# Substitutions in a minibinder for dihydroorotate dehydrogenase

The target is dihydroorotate dehydrogenase from Rhodobacterales, possibly a single domain of it.

Target sequence: MLIFKILRRPDWDAFRAAGATAGFGIDLVDGFIHFSTAAQVAETAARHFATQSDLVLLALQADALGADLKWEPSRGNALFPHLYRPMTLSDVLWDKSLPLGLSGHIFPEGLW

Starting binder: QQQQEQDGGGSSRSRRRRRLMRRLYRLYRILRRAAYAKGATPEQRRAFYALMDEIAALLYQLQ

A model of the two together, with the target as the first chain:
């Protein structure tokens, strides 16, 4: 099962340079990295990254992340994937640009 | 003149923005603690998560 992280380009550049990250923004406050499922990621983009360009979409394989990935209630009492450790580059299956279109961000086809 | 105004305004706006962001992060933590509290009802937890999500949106816009 794929899970997704939306990053601003400078944050992605810093992550690539360091090889690992404990997250950004509220991730650092919570002590875990926030991810979204395919069903959740468009709303995450619209709520948290509205009108922002130069975004990167990361995909990770949830089954490969181990016991530090927990599914916890958040927005709408839905379960969201939270990673209780730093994310490494080897955790990332792929990265793609997430461009801003007229009706919001344009996600790659076949996220599922 | 505009650069002098922007420099002075920028420094003052930067301090106000950072102070606002710190207060929002504090409120986010308080709400998160309340959402995980043993006595929170499901309706209360939904409200706390909704408020946390709105705060997160503001923090991402202010960065």
């Amino acid at each position: 099962m794929l899970i997704f992280k939306i990053l601003r380009r400078p944050d992605w550049d810093a992550f690539r340079a360091a090889g690992a990250t404990a997250g950004f923004g509220i991730d650092l406050v919570d002590g875990f990295i926030h991810f979204s499922t395919a069903a959740q990621v468009a709303e995450t983009a619209a709520r948290h990254f509205a009108t922002q360009s130069d975004l990167v979409l990361l995909a990770l394989q949830a089954d490969a992340l181990g016991a530090d990935l927990k599914w916890e209630p958040s927005r709408g009492n839905a379960l969201f994937p939270h990673l209780y450790r730093p994310m490494t580059l080897s955790d990332v299956l792929w990265d793609k640009s997430l461009p801003l279109g007229l009706s919001g961000h344009i996600f790659p086809e076949g996220l599922w | 003149q505009q650069q002098q105004e922007q420099d002075g305004g920028g420094s003052s706006r930067s301090r106000r923005r950072r102070r606002l962001m710190r207060r929002l992060y504090r409120l986010y933590r308080i709400l998160r603690r309340a959402a995980y509290a043993k006595g929170a009802t499901p309706e209360q937890r939904r409200a706390f998560y909704a408020l946390m999500d709105e705060i997160a949106a503001l923090l991402y816009q202010l960065q």

All structures and outcomes described here come from computational prediction, and none has been measured.

## Positions along the binder's two helices

Problem: The starting design has no reliable predicted placement on the target, so its contacts are unknown. What does G9A, early in binder helix 1, do?

Solution: The calculation disfavors this mutant, and G9 stays. Alanine usually suits a helix better than glycine, but the placement remains uncertain, leaving no contacts to explain the result.

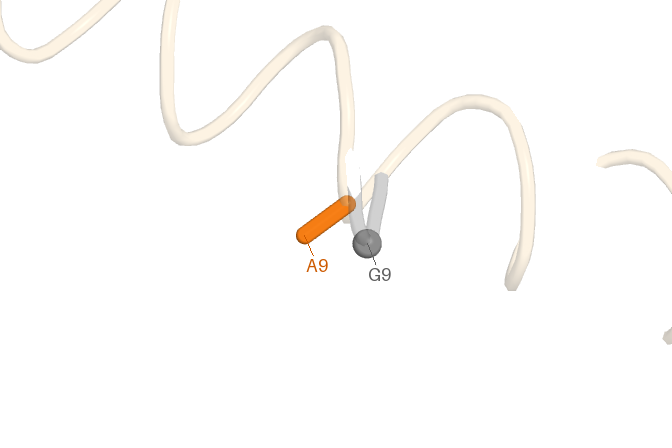
The G9A site, with no target residue near enough to draw; close-ups show the old side chain in gray, the new one in orange and any target residues in blue. Here and below, any dashes link polar atoms that lie close in one sampled model; only those that persist from model to model count as bonds in the text.

Problem: R32F trades a positive charge in helix 1 for an aromatic ring. With no partner yet assignable to binder R32, how does the mutant fare?

Solution: It is disfavored, and the starting design stands. The binder still has no dependable position, so the structure offers no reason.

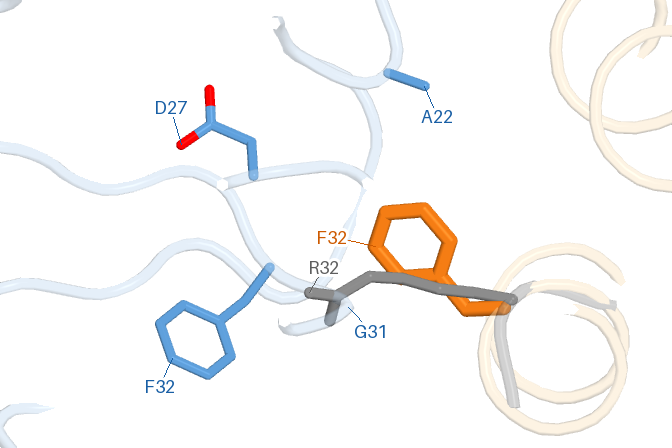
R32F, with target residues A22, D27, G31 and F32.

Problem: A50D puts a carboxylate on helix 2, replacing an alanine whose contacts are likewise unknown. What follows?

Solution: The calculation strongly favors A50D, which becomes the best design so far. The binder now takes a well-defined position, with D50 hydrogen bonding to the backbone of target G76. Aspartate can accept a hydrogen bond from a backbone NH, as a methyl group cannot, and this probably helps locate helix 2 against that loop.

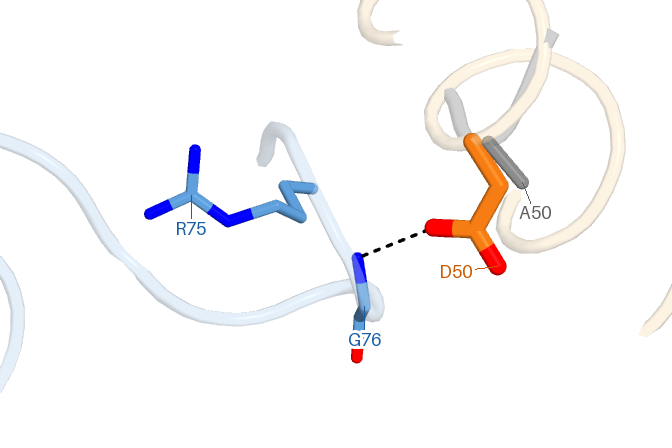
A50D, with target residues R75 and G76.

## The surfaces around target D30, H48 and G76

Problem: In helix 1, R29 rests against target V29. Binder R32 lies against target D30, forming a salt bridge with it and a hydrogen bond to its backbone. What happens with R29F/R32H?

Solution: The pair is strongly disfavored and is dropped. The binder can no longer be placed reliably. Histidine, shorter than arginine and mostly neutral, is plausibly a poor partner for D30, though R29F may share the blame.

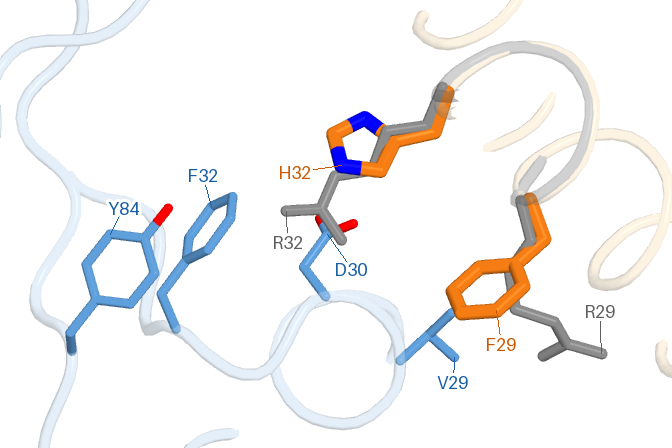
R29F/R32H, with target residues V29, D30, F32 and Y84.

Problem: Binder Y60 sits against target H48 and has a backbone hydrogen bond to target R8. How does Y60Q compare?

Solution: The calculation disfavors it by a wide margin, so Y60 is retained. The predicted placement becomes uncertain. Losing the ring against H48 may matter in this particular sequence, but there are no trustworthy new contacts to confirm that.

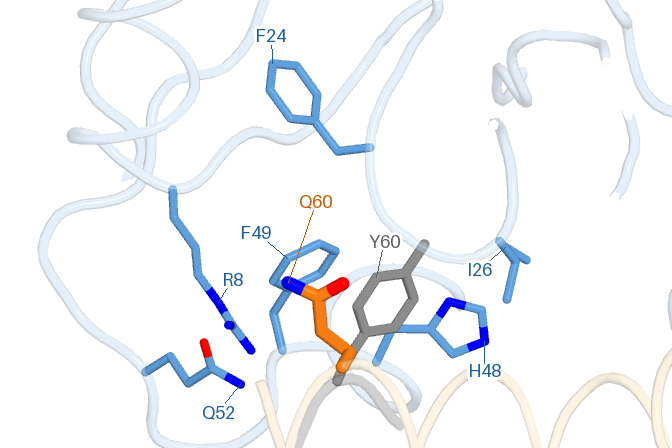
Y60Q, with target residues R8, F24, I26, H48, F49 and Q52.

Problem: Binder M21 has no consistent contact with the target, while D50 bonds to the backbone of target G76. What should we expect of M21R/D50A?

Solution: This mutant is heavily disfavored, and neither substitution is kept. Its position is undefined, as it was when the binder last had A50. Loss of the G76 hydrogen bond is the likeliest cause, although M21R is not tested alone.

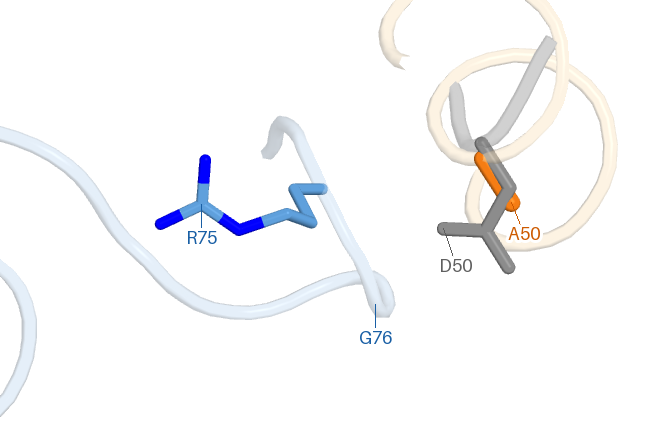
D50A, with target residues R75 and G76.

Problem: Binder Y25 lies across target G25, I26 and V29, and binder A57 just grazes target R47 and H48. Y25F/A57S removes one hydroxyl and adds another. What is the net effect?

Solution: The exchange is disfavored, leaving the A50D mutant as the best design so far. F25 keeps the same neighbors, and S57 gains packing against H48 and hydrogen bonds with H48 and the R47 backbone. Elsewhere, binder R32 loses its bond to the target D30 backbone, and binder D53 stops packing against H48. A small shift of the interface may offset the local gains, but the contacts do not settle the cause.

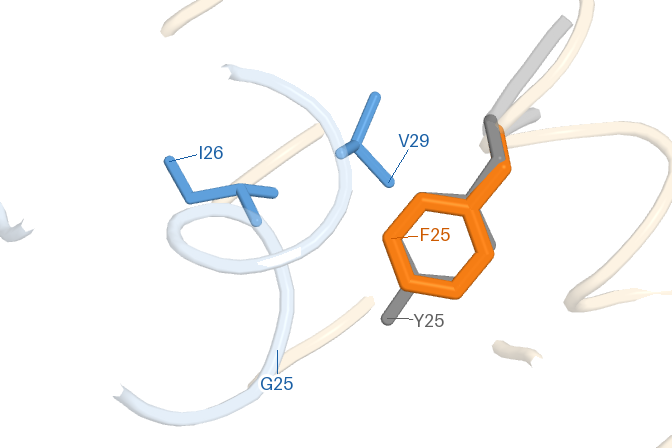
Y25F, with target residues G25, I26 and V29.

Problem: Binder D53 forms salt bridges with target R47 and R75, hydrogen bonds to H48, and nestles against H48 and R75. One turn away, D50 holds the target G76 backbone. What does D50I/D53R do?

Solution: It is strongly disfavored, and both aspartates stay. No dependable complex emerges. Isoleucine cannot make the side-chain bond to G76, and R53 would bring positive charge between two target arginines, so either could be responsible.

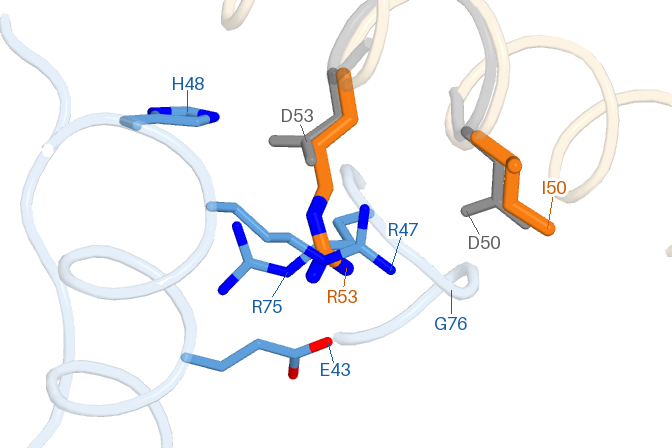
D50I/D53R, with target residues E43, R47, H48, R75 and G76.

Problem: R32W/Y49Q replaces the arginine paired with target D30 and a tyrosine that leans on target P73 and S74. How does the calculation respond?

Solution: It strongly disfavors the mutant, which is set aside. The binder loses its defined position. Tryptophan cannot form a salt bridge, and glutamine offers the proline less nonpolar surface; both losses may contribute.

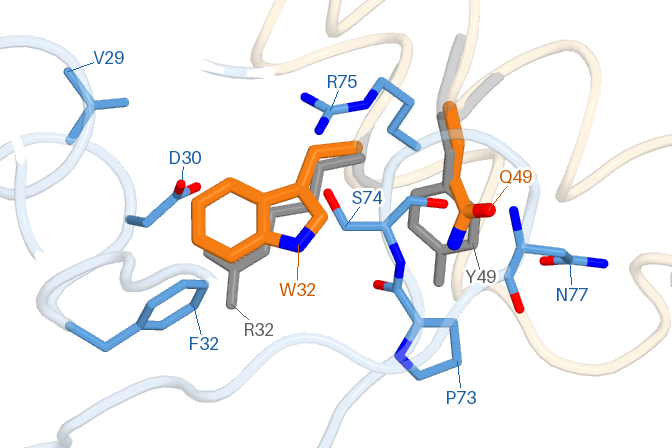
R32W/Y49Q, with target residues V29, D30, F32, P73, S74, R75 and N77.

Problem: Binder R32 engages both the side chain and backbone of target D30, while binder R46 rests on target G76 and N77. What comes of R32K/R46A?

Solution: This mutant is favored and becomes the best design so far, with D50 carried along. K32 preserves the salt bridge and backbone hydrogen bond, though not the packing, and A46 touches only N77. Lysine apparently supplies the charge that D30 needs, while removing R46 may ease repulsion near target R75. Neither substitution can be credited alone.

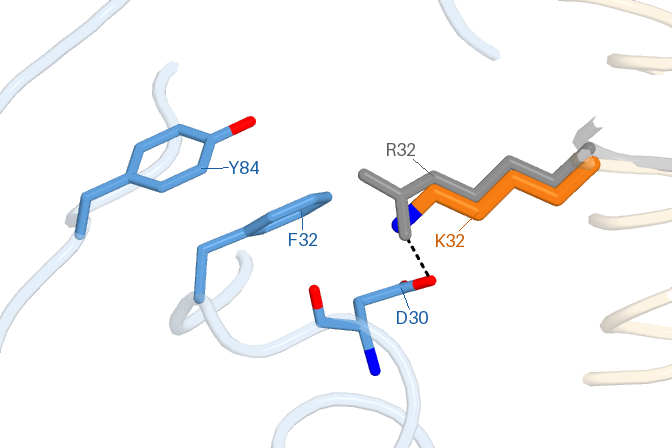
R32K, with target residues D30, F32 and Y84.

## The periphery and the binder's ends

Problem: Binder R26, in helix 1, has no regular partner on the target. What does R26A change?

Solution: The calculation is essentially indifferent, and R26 stays. A26 also makes no lasting contact, which suggests that this side chain contributes little to the interface.

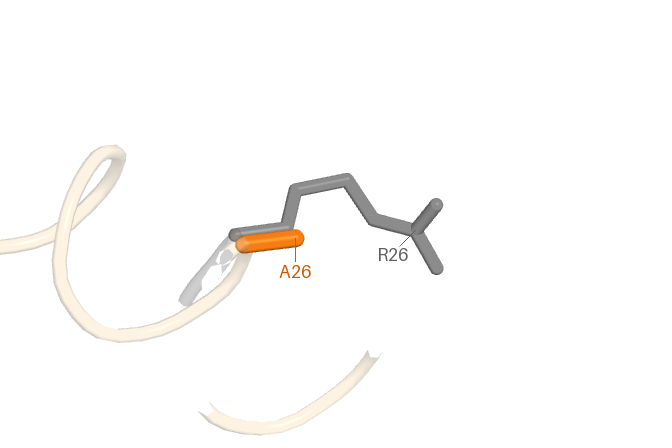
R26A, with no target residue close enough to draw.

Problem: Binder L59 only brushes target I26. Y60 now lies against target H48 and F49 and retains its backbone hydrogen bond to R8. How does L59V/Y60Q fare?

Solution: The pair is heavily disfavored and is not carried forward. V59 meets target V29, while Q60 contacts target F24 and L28 and hydrogen bonds to D11 and the G25 backbone. Binder D53 also stops packing against H48. These different partners suggest that helix 2 has moved to a less suitable position.

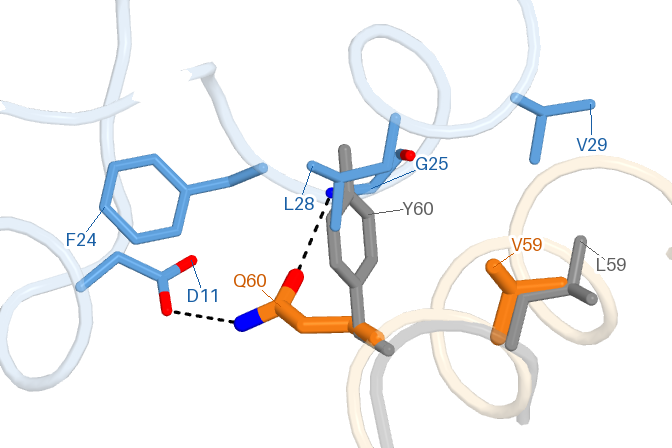
L59V/Y60Q, with target residues D11, F24, G25, L28 and V29.

Problem: D7P introduces proline early in helix 1, where D7 makes no persistent target contact. Does it matter?

Solution: The mutant is neither favored nor disfavored to any clear degree, and D7 remains. P7 finds no steady partner either. Proline often disrupts helices, but any disturbance here is probably too remote from the interface to count.

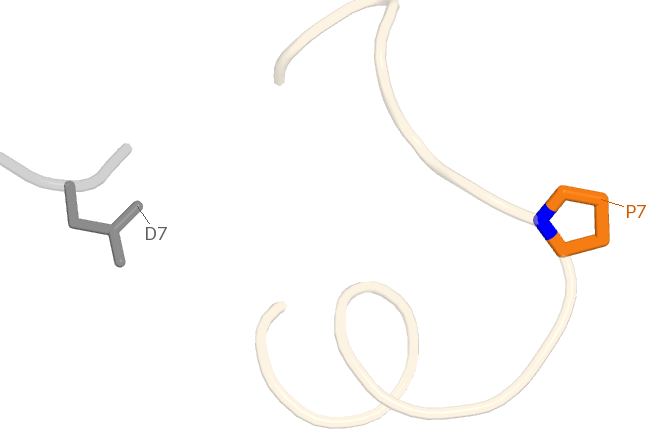
D7P, with no target residue within drawing distance.

Problem: Q3E adds a negative charge near the binder's N terminus, where Q3 has no stable target contact. What is the result?

Solution: The calculation treats the two designs about equally, so Q3 is kept. E3 forms no consistent contact, and its charge presumably has nothing on the target to pair with.

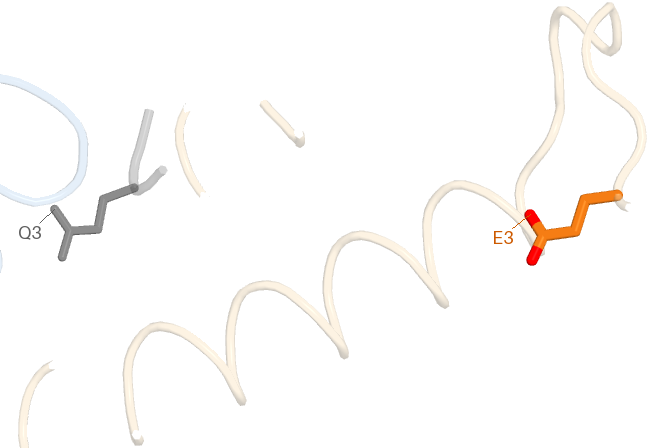
Q3E, with no target residue near enough to show.

## The contacts at target D30, F49, P73 and N77

Problem: Binder K32 has a salt bridge and a backbone hydrogen bond with target D30, and binder A46 touches target N77. What happens with K32E/A46L?

Solution: It is strongly disfavored, and K32 and A46 stay. The complex is no longer predicted with confidence. Glutamate would set a negative charge against D30, making repulsion a likely cause, though a cost from L46 cannot be excluded.

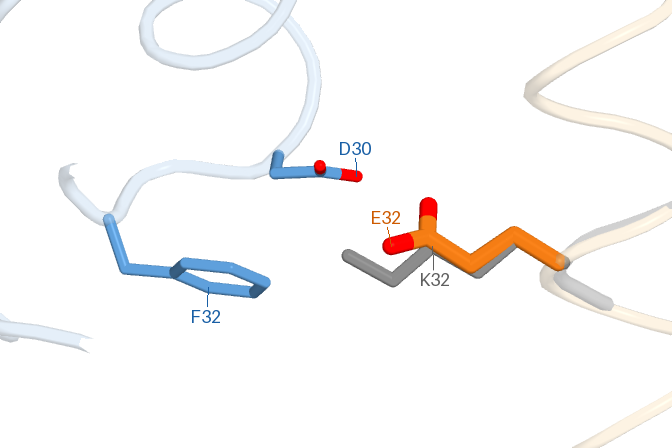
K32E, with target residues D30 and F32.

Problem: Y49L/Y60Q replaces two binder tyrosines. Y49 contacts target P73 and S74, while Y60 contacts target H48 and F49 and has its backbone bond to R8. How does this combination compare?

Solution: The calculation favors it, and both substitutions join the best design so far. L49 still covers P73 and S74, and Q60 stays against H48 and F49, without the R8 bond. Binder Q61 gains a hydrogen bond to the target R47 backbone, while K32 loses its bond to the D30 backbone and D53 its packing against H48.

Both earlier mutants containing Y60Q are strongly disfavored, so context matters. Leucine may preserve the nonpolar contact with P73 while letting helix 2 settle in a way that suits Q60, but Y49L is not tested alone.

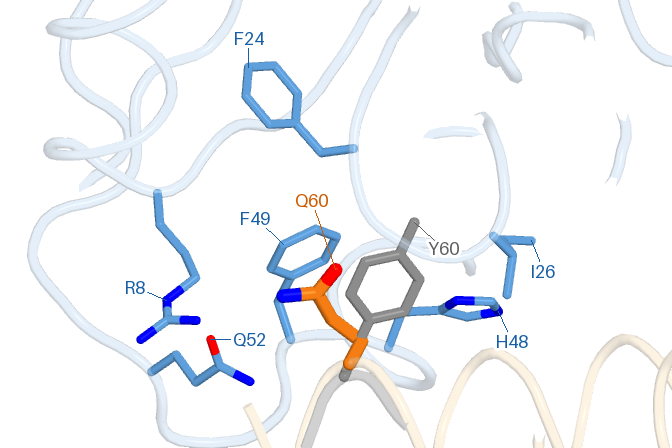
Y60Q, with target residues R8, F24, I26, H48, F49 and Q52.

Problem: Binder K32 now meets the target only through its salt bridge with D30. What does K32V do?

Solution: Valine is disfavored by a large margin, and K32 is retained. The binder has no reliable placement after this single substitution. The lost charge pair is the likely reason, consistent with the poor showing of every mutant carrying F, H, W or E here.

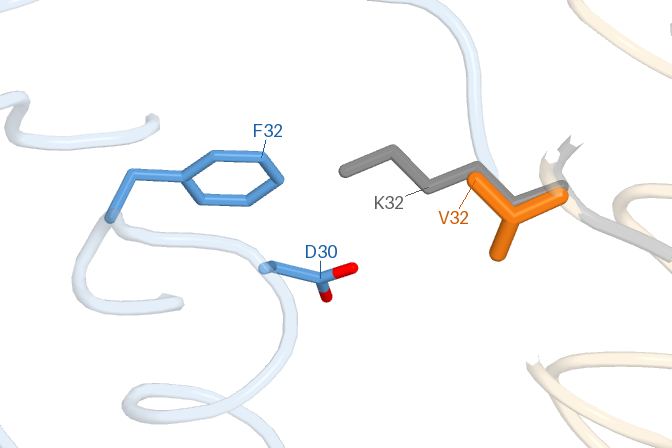
K32V, with target residues D30 and F32.

## The interface as a whole

The best design overall is R32K/R46A/Y49L/A50D/Y60Q. The calculation strongly favors it over the start and predicts its interface with confidence.

Final binder: QQQQEQDGGGSSRSRRRRRLMRRLYRLYRILKRAAYAKGATPEQRAAFLDLMDEIAALLQQLQ

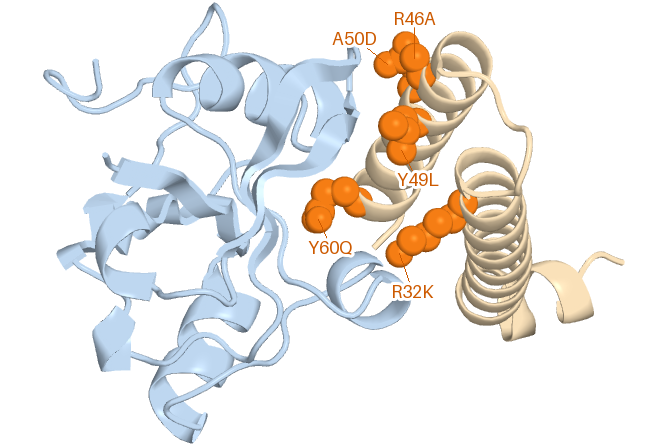
The final complex, with the target in pale blue, the binder in pale orange and side chains that differ from the start as orange spheres.

The predictions favor a binder with well-placed polar anchors. The clearest are a positive side chain at binder position 32, facing target D30, and aspartate at 50, bonding to the target G76 backbone. Aspartate at 53 complements target R47, H48 and R75, although its contribution is never isolated.

Modelled packing surrounds these anchors. Binder Y25, Y28 and R29 together cover target I26 and V29, with Y28 also hydrogen bonding to D30. On helix 2, the small A46, A56 and A57 fit against target N77, I26 and H48, respectively. Leucine or tyrosine at 49 supplies nonpolar surface for target P73. Glutamine at 60 is favored only alongside L49, in a design where binder Q61 reaches the target R47 backbone.

The predictions argue against a neutral or negative residue at 32 and against giving up D50. Less directly, they warn against a positive charge at 53 or glutamine at 49. The substitutions tried at 3, 7 and 26, which lack steady target contacts, make little predicted difference.